# A nanobody against a Tumebacillus Spo0E-like protein

Target, the Spo0E-like sporulation regulatory protein: MDRKKEILQRIVTVHGDRTEQLLDQRIEENRVVLENLRAVGASQNVLTDVEKQYADALHLKEAYYALKDQL

Starting nanobody: QVQLVESGGGLVQPGGSLRLSCAASGFVLFIPAMGWYRQAPGKQRELVARFAATGGTNYADSVKGRFTISGDNAKNTVYLQMNSLKPEDTAVYYCNALAEDNLDDDGDGDYWGQGTQVTVSS

Modelled complex:
């Protein structure tokens, strides 16, 4: 939580009211990449890395909602 | 992982201008800073200009007034406008970015482009 709060504070400082839009953009970009890699049969090593990146984007947005009043 | 792609280098006469571009691609959560370094043959790589996501800029003394760094944090892109170019500006120019690209590691990742050649010659 502390690292997520730290990252979110930096993003809010730069993007202000557009923070949620940026977080949504990161999630959608990662989702599309992951879907494309699965469709072409990418190796498990590649899929595991991209799945982690997608999960990080999701977890950051979840933390945003949990911490919104403190940011 | 973040990949940086530079463009805009070339050959120009003294007094001329060039505009360098650098775009970050790949998986990133946030990019706190981007910038340009340069390296001439036989010399150490040196800072030219740095652009913070908060809007702050920093320049090497040798380029102040001639070079302008700008950026678009939403597009993960930085530009370097180089005016009044001199032969001593001849170097390979490297894009650099600090990036938050995961939730596990403390601190920012440090990424570099492949470089673009700038040559200022009569």
């Amino acid at each position: 939580m502390d690292r997520k709060k730290e990252i979110l504070q930096r993003i809010v400082t730069v993007h202000g009211d557009r923070t949620e839009q940026l977080l949504d953009q990161r999630i959608e970009e990662n989702r599309v990449v992951l879907e494309n890699l699965r469709a072409v049969g990418a190796s498990q090593n590649v899929l595991t890395d991209v799945e982690k990146q997608y999960a990080d984007a999701l977890h950051l947005k979840e933390a945003y909602y949990a911490l919104k009043d403190q940011l | 992982q973040v990949q940086l792609v530079e463009s805009g280098g070339g050959l120009v006469q003294p007094g001329g201008s060039l505009r360098l571009s650098c775009a970050a691609s790949g998986f990133v959560l946030f990019i706190p800073a981007m910038g340009w370094y340069r390296q001439a043959p036989g010399k150490q790589r040196e800072l030219v200009a740095r652009f913070a996501a908060t809007g702050g800029t920093n320049y090497a003394d040798s380029v102040k007034g001639r070079f302008t760094i700008s950026g678009d944090n939403a597009k993960n892109t930085v530009y370097l406008q180089m005016n009044s170019l001199k032969p001593e500006d001849t170097a390979v120019y490297y894009c650099n970015a600090l990036a938050e690209d995961n939730l596990d590691d403390d601190g920012d990742g440090d990424y570099w482009g492949q470089g673009t050649q700038v040559t200022v010659s009569s």

The site was helical, mixing basic residues (R3, K4, R10, R26, K52), nonpolar ones (I7, I11, V14, L22, V33, V50, A57, L60) and others such as H15, N30, Q53 and D56. The nanobody met it mainly through CDR1 and CDR3. Nothing was measured in the laboratory: all structures and binding effects were computed predictions.

Numbering ran sequentially along each chain, without an antibody scheme. Every swap was made in the binder and compared with the baseline, the best design up to that point.

## CDR1 and CDR3 along the target's N-terminal segment

Trial 1, D108->Q, was predicted to be harmless. In CDR3, D108 had formed a salt bridge with the target's R10, which neutral glutamine only grazed. The bridge seemed dispensable, perhaps because the binder's E100 also paired with R10. The starting design remained the baseline.

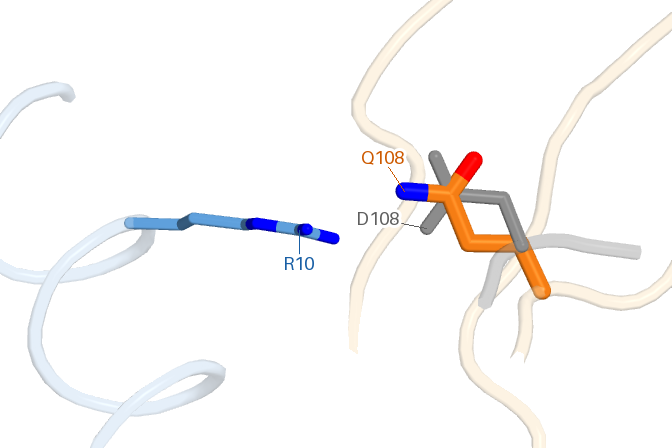
D108->Q beside R10, with the old side chain in gray, the new one in orange and target residues in blue. Throughout, dashed lines are the polar contacts of just the one model drawn; the discussion ignores those that don't recur across predictions.

In trial 2, F30->A brought a predicted loss and was dropped. This CDR1 ring had rested against the target's R10, I11 and V14, and with alanine the complex could not be modelled reliably. A methyl group was probably too small to cover that largely nonpolar patch.

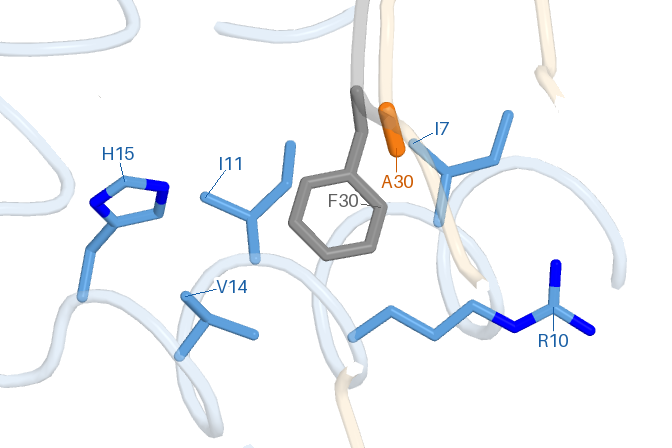
F30->A with target residues I7, R10, I11, V14 and H15.

L103->N, in trial 3, was predicted to diminish binding sharply and was discarded. The CDR3 leucine had packed against the target's K4 and D56 while its backbone hydrogen-bonded to R3 and D56. The variant's placement was uncertain. Even charged residues offer carbon atoms to pack against, and a polar amide may have suited them less well than leucine.

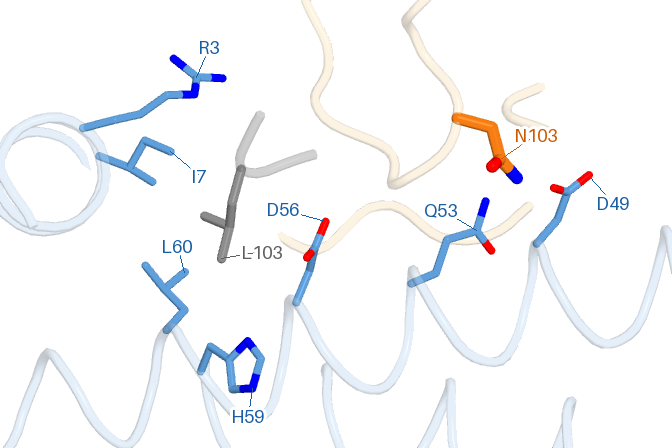
L103->N laid onto the earlier design's pose, with target residues R3, I7, D49, Q53, D56, H59 and L60.

## Around the target's R3 and R10

Trial 4 tested D108->N, which was predicted to be harmless and left the baseline in place. Asparagine kept aspartate's shape but lost the charge and the bridge to the target's R10, making no lasting contact. Both amides thus suggested that this charge contributed little.

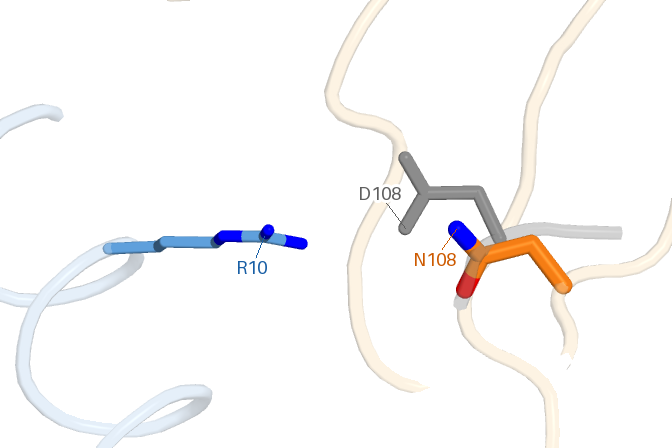
D108->N beside the target's R10.

Trial 5 combined A53->P and D105->L for a predicted loss, so neither was kept. A53 in CDR2 had touched the target's V14, and the backbone of D105 in CDR3 had hydrogen-bonded to R3. No dependable arrangement emerged for the variant. Proline restricts a backbone and leucine removes a charge, so either could have disturbed its loop.

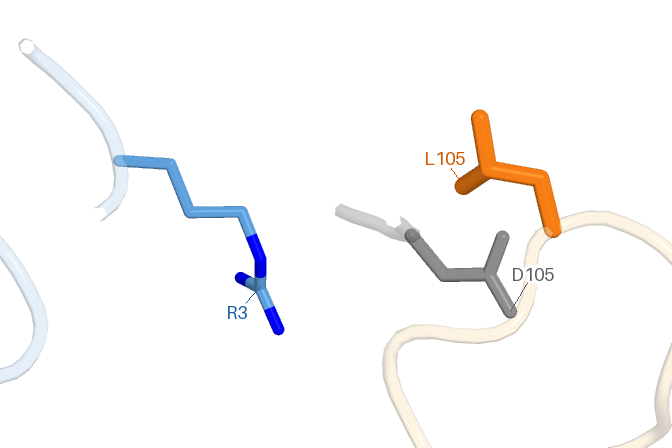
D105->L laid onto the earlier design's pose, near the target's R3.

Together, E100->L and D108->L in trial 6 were predicted to be harmful and were set aside. E100 in CDR3 had formed salt bridges with the target's R3 and R10, and D108 with R10. With two leucines, the binding geometry was unresolved. Leaving the arginines without either polar partner was a plausible cause, though neither swap was tested alone.

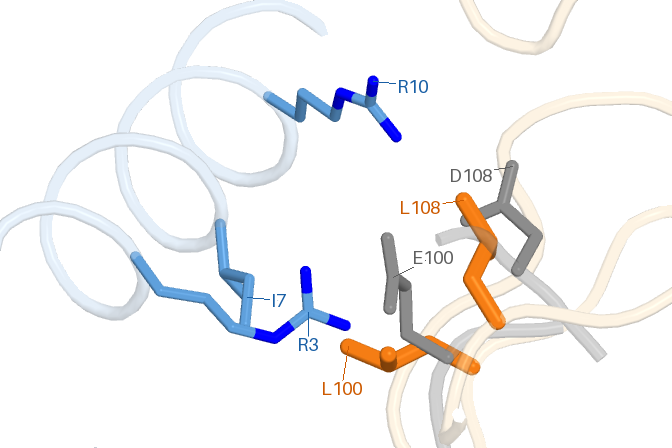
E100->L and D108->L with target residues R3, I7 and R10.

For trial 7, E100->Y, the prediction was neither gain nor loss, and the baseline stood. In place of glutamate's salt bridges, tyrosine hydrogen-bonded to the target's E6 and R10 and packed against E6, I7 and R10. The binder's D108 also picked up a bridge to R3. These new contacts apparently made up for the lost charge.

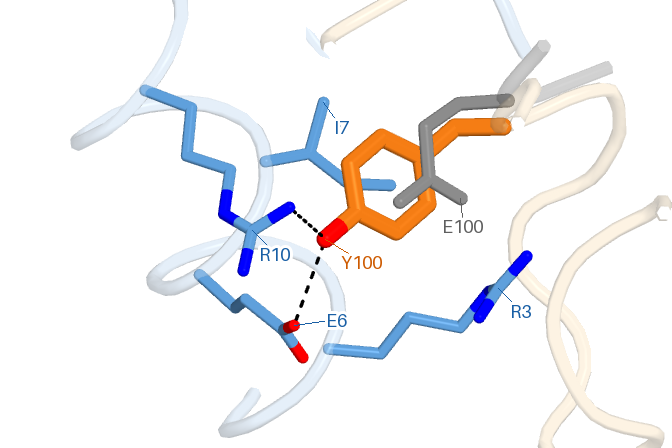
E100->Y with target residues R3, E6, I7 and R10.

## Packing by CDR1 and L103

Trial 8 paired V28->F with F30->Y in CDR1 and was predicted to boost binding. F28 kept valine's backbone hydrogen bond to the target's R26 and added packing against that arginine. Y30 retained the contacts with R10 and I11, traded V14 for H15 and L22, and hydrogen-bonded to H15, as its hydroxyl allowed. The binder's L29 also gained contact with D56. The credit could not be divided between the swaps, and both entered the baseline.

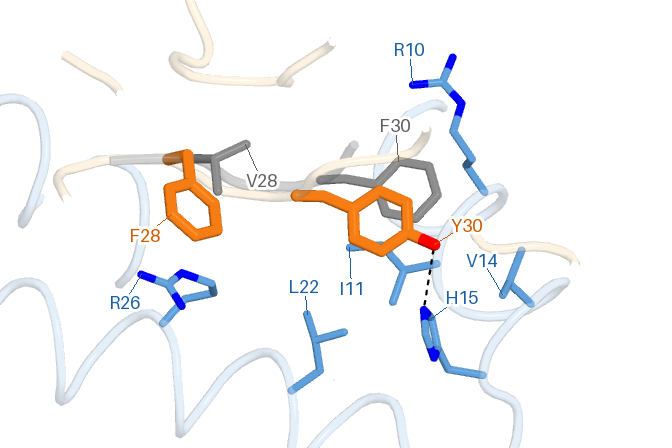
V28->F and F30->Y with target residues R10, I11, V14, H15, L22 and R26.

Trial 9 introduced L103->F, a predicted loss that was not carried forward. Leucine had packed against the target's K4 and D56, with a backbone hydrogen bond to D56, whereas the phenylalanine variant could not be placed with confidence. Since both an amide and a ring fared worse, this spot seemed to select for shape as well as nonpolar character.

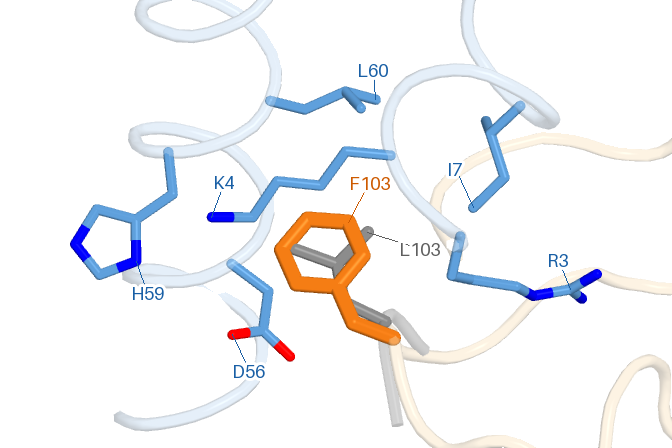
L103->F with target residues R3, K4, I7, D56, H59 and L60.

In trial 10, L29->I was predicted to be very harmful, and leucine stayed. It had sat against the target's D56, A57 and L60, but isoleucine gave no trustworthy model of the complex. The two are isomers, so isoleucine's branch next to the backbone may have spoiled a close fit or altered the shape of CDR1.

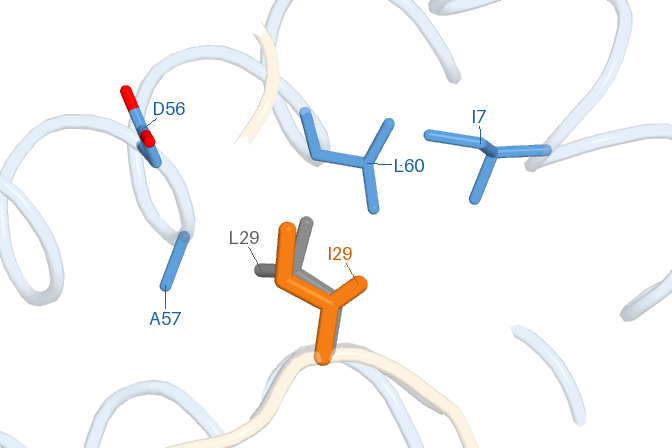
L29->I with target residues I7, D56, A57 and L60.

F28->L, in trial 11, was predicted to diminish binding and was rejected. F28 had both packed on the target's R26 and hydrogen-bonded to it through the backbone, while the leucine variant's position was unclear. A flat aromatic ring can lie along an arginine, which may have been its advantage.

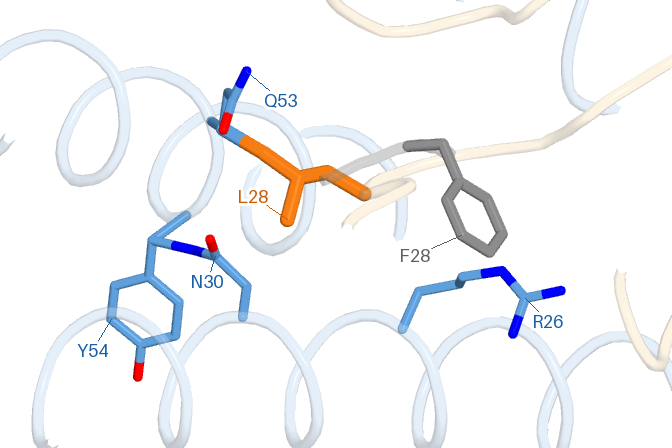
F28->L with target residues R26, N30, Q53 and Y54.

Trial 12, L29->N, gave a predicted loss and left the baseline unchanged. Leucine's packing against the target's D56, A57 and L60 gave way to an uncertain binding mode. Asparagine branches where leucine does but is polar, and it cost less than isoleucine had. The position probably depended on both leucine's shape and its nonpolar surface.

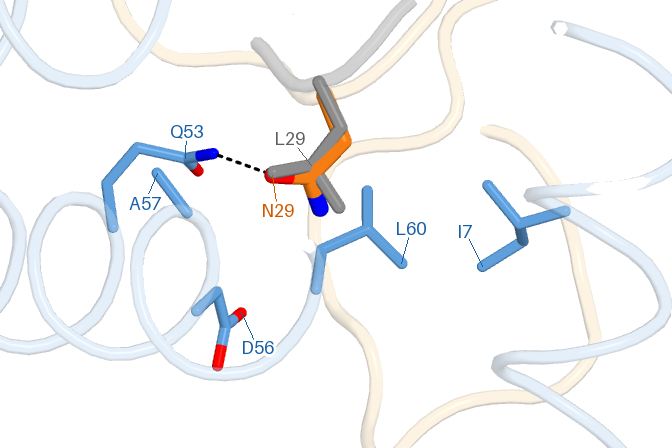
L29->N with target residues I7, Q53, D56, A57 and L60.

## Both loops near the target's Q53

Trial 13 made the CDR3 swap N102->T, which was predicted to be helpful and joined the baseline. Both residues made the same backbone hydrogen bond to the target's R3, so the contacts did not explain the gain.

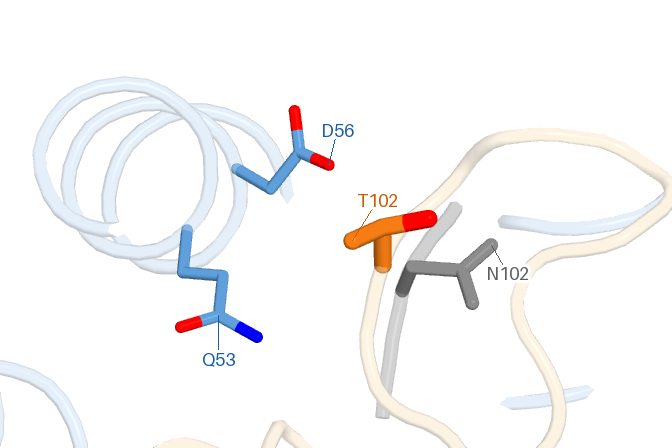
N102->T with target residues Q53 and D56.

With F27->T, trial 14 produced a large predicted gain and a new baseline. The CDR1 phenylalanine had packed against the target's V33, V50 and Q53. Threonine gave up V50, packed against N30, V33 and Q53, and hydrogen-bonded to Q53 through both backbone and side chain. The neighboring F28 added a backbone hydrogen bond to the target's N30. A smaller, hydroxyl-bearing residue probably let the loop settle against these amides.

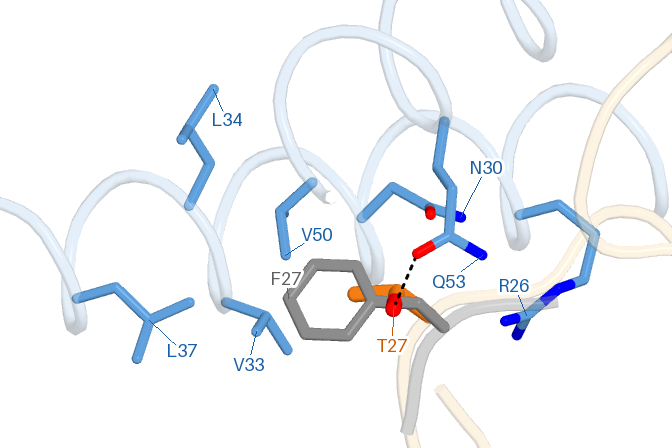
F27->T with target residues R26, N30, V33, L34, L37, V50 and Q53.

Trial 15 joined D101->K and L103->D in CDR3, a pair predicted to diminish binding severely, and neither was adopted. D101 had made a backbone hydrogen bond to the target's Q53, which lysine scarcely reached. D103 formed a salt bridge with K52 but lost leucine's packing on K4, D56 and H59 and its backbone bonds to R3 and D56. The binder's T27 also lost its backbone bond to Q53. The new bridge, and relief of a like-charge approach between the binder's D104 and the target's D56, apparently could not offset those losses. Either swap could have been responsible.

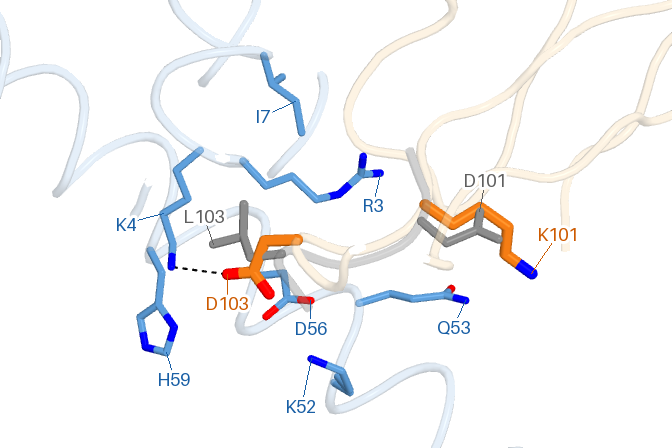
D101->K and L103->D with target residues R3, K4, I7, K52, Q53, D56 and H59.

In trial 16, T27->F with T102->L led to a large predicted loss, and both threonines stayed. T27 had packed on the target's N30, V33 and Q53 and hydrogen-bonded to Q53. T102 had a backbone bond to R3 and by then also touched K52. The variant had no well-defined placement. Undoing trial 14 probably contributed, while the share of T102->L remained unknown.

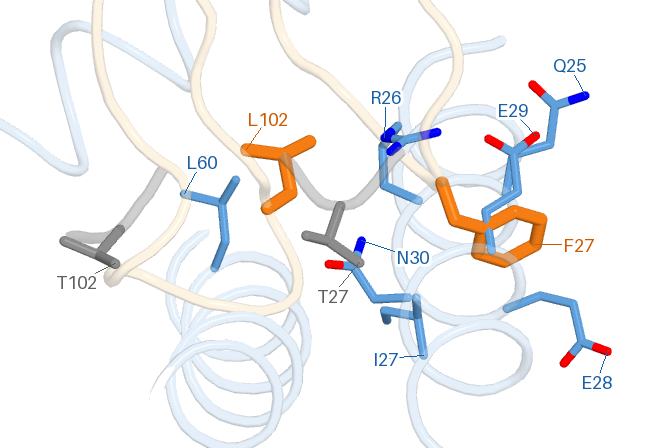
T27->F and T102->L laid onto the earlier design's pose, with target residues Q25, R26, I27, E28, E29, N30 and L60.

## The interface as a whole

The best design came from trial 14 and carried F27->T, V28->F, F30->Y and N102->T. It was predicted to bind far better than the start, with a confidently modelled interface.

Its sequence: QVQLVESGGGLVQPGGSLRLSCAASGTFLYIPAMGWYRQAPGKQRELVARFAATGGTNYADSVKGRFTISGDNAKNTVYLQMNSLKPEDTAVYYCNALAEDTLDDDGDGDYWGQGTQVTVSS

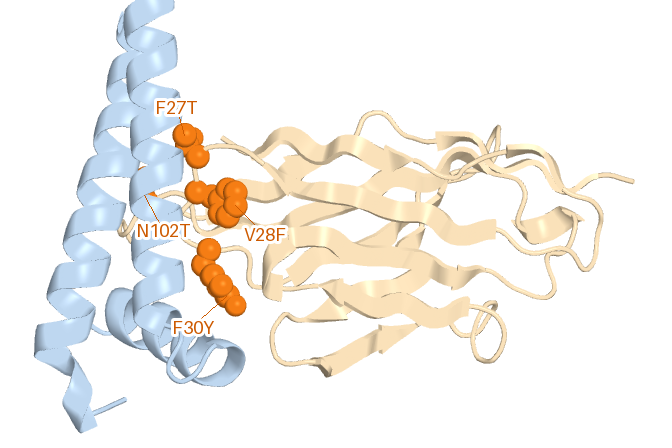
The whole final complex, with the target in pale blue, the binder in pale orange and side chains that differ from the start as orange spheres.

In CDR1, the predictions favored a small hydrogen-bonding threonine at 27 facing the target's Q53 and a leucine at 29 against D56 and A57. They also favored aromatic rings, introduced as a pair, at 28 against R26 and at 30 against R10, I11, H15 and L22.

In CDR3, they favored threonine at 102 and leucine at 103, with the loop's backbone bonded to the target's R3, Q53 and D56. Position 100 accepted glutamate or tyrosine and position 108 accepted either amide, so individual salt bridges there looked replaceable. The changes to avoid, by these predictions, were making both 100 and 108 nonpolar, putting a bulky ring at 27, shrinking 28 or 30, and replacing the leucines at 29 or 103, even with the other nonpolar residues tried.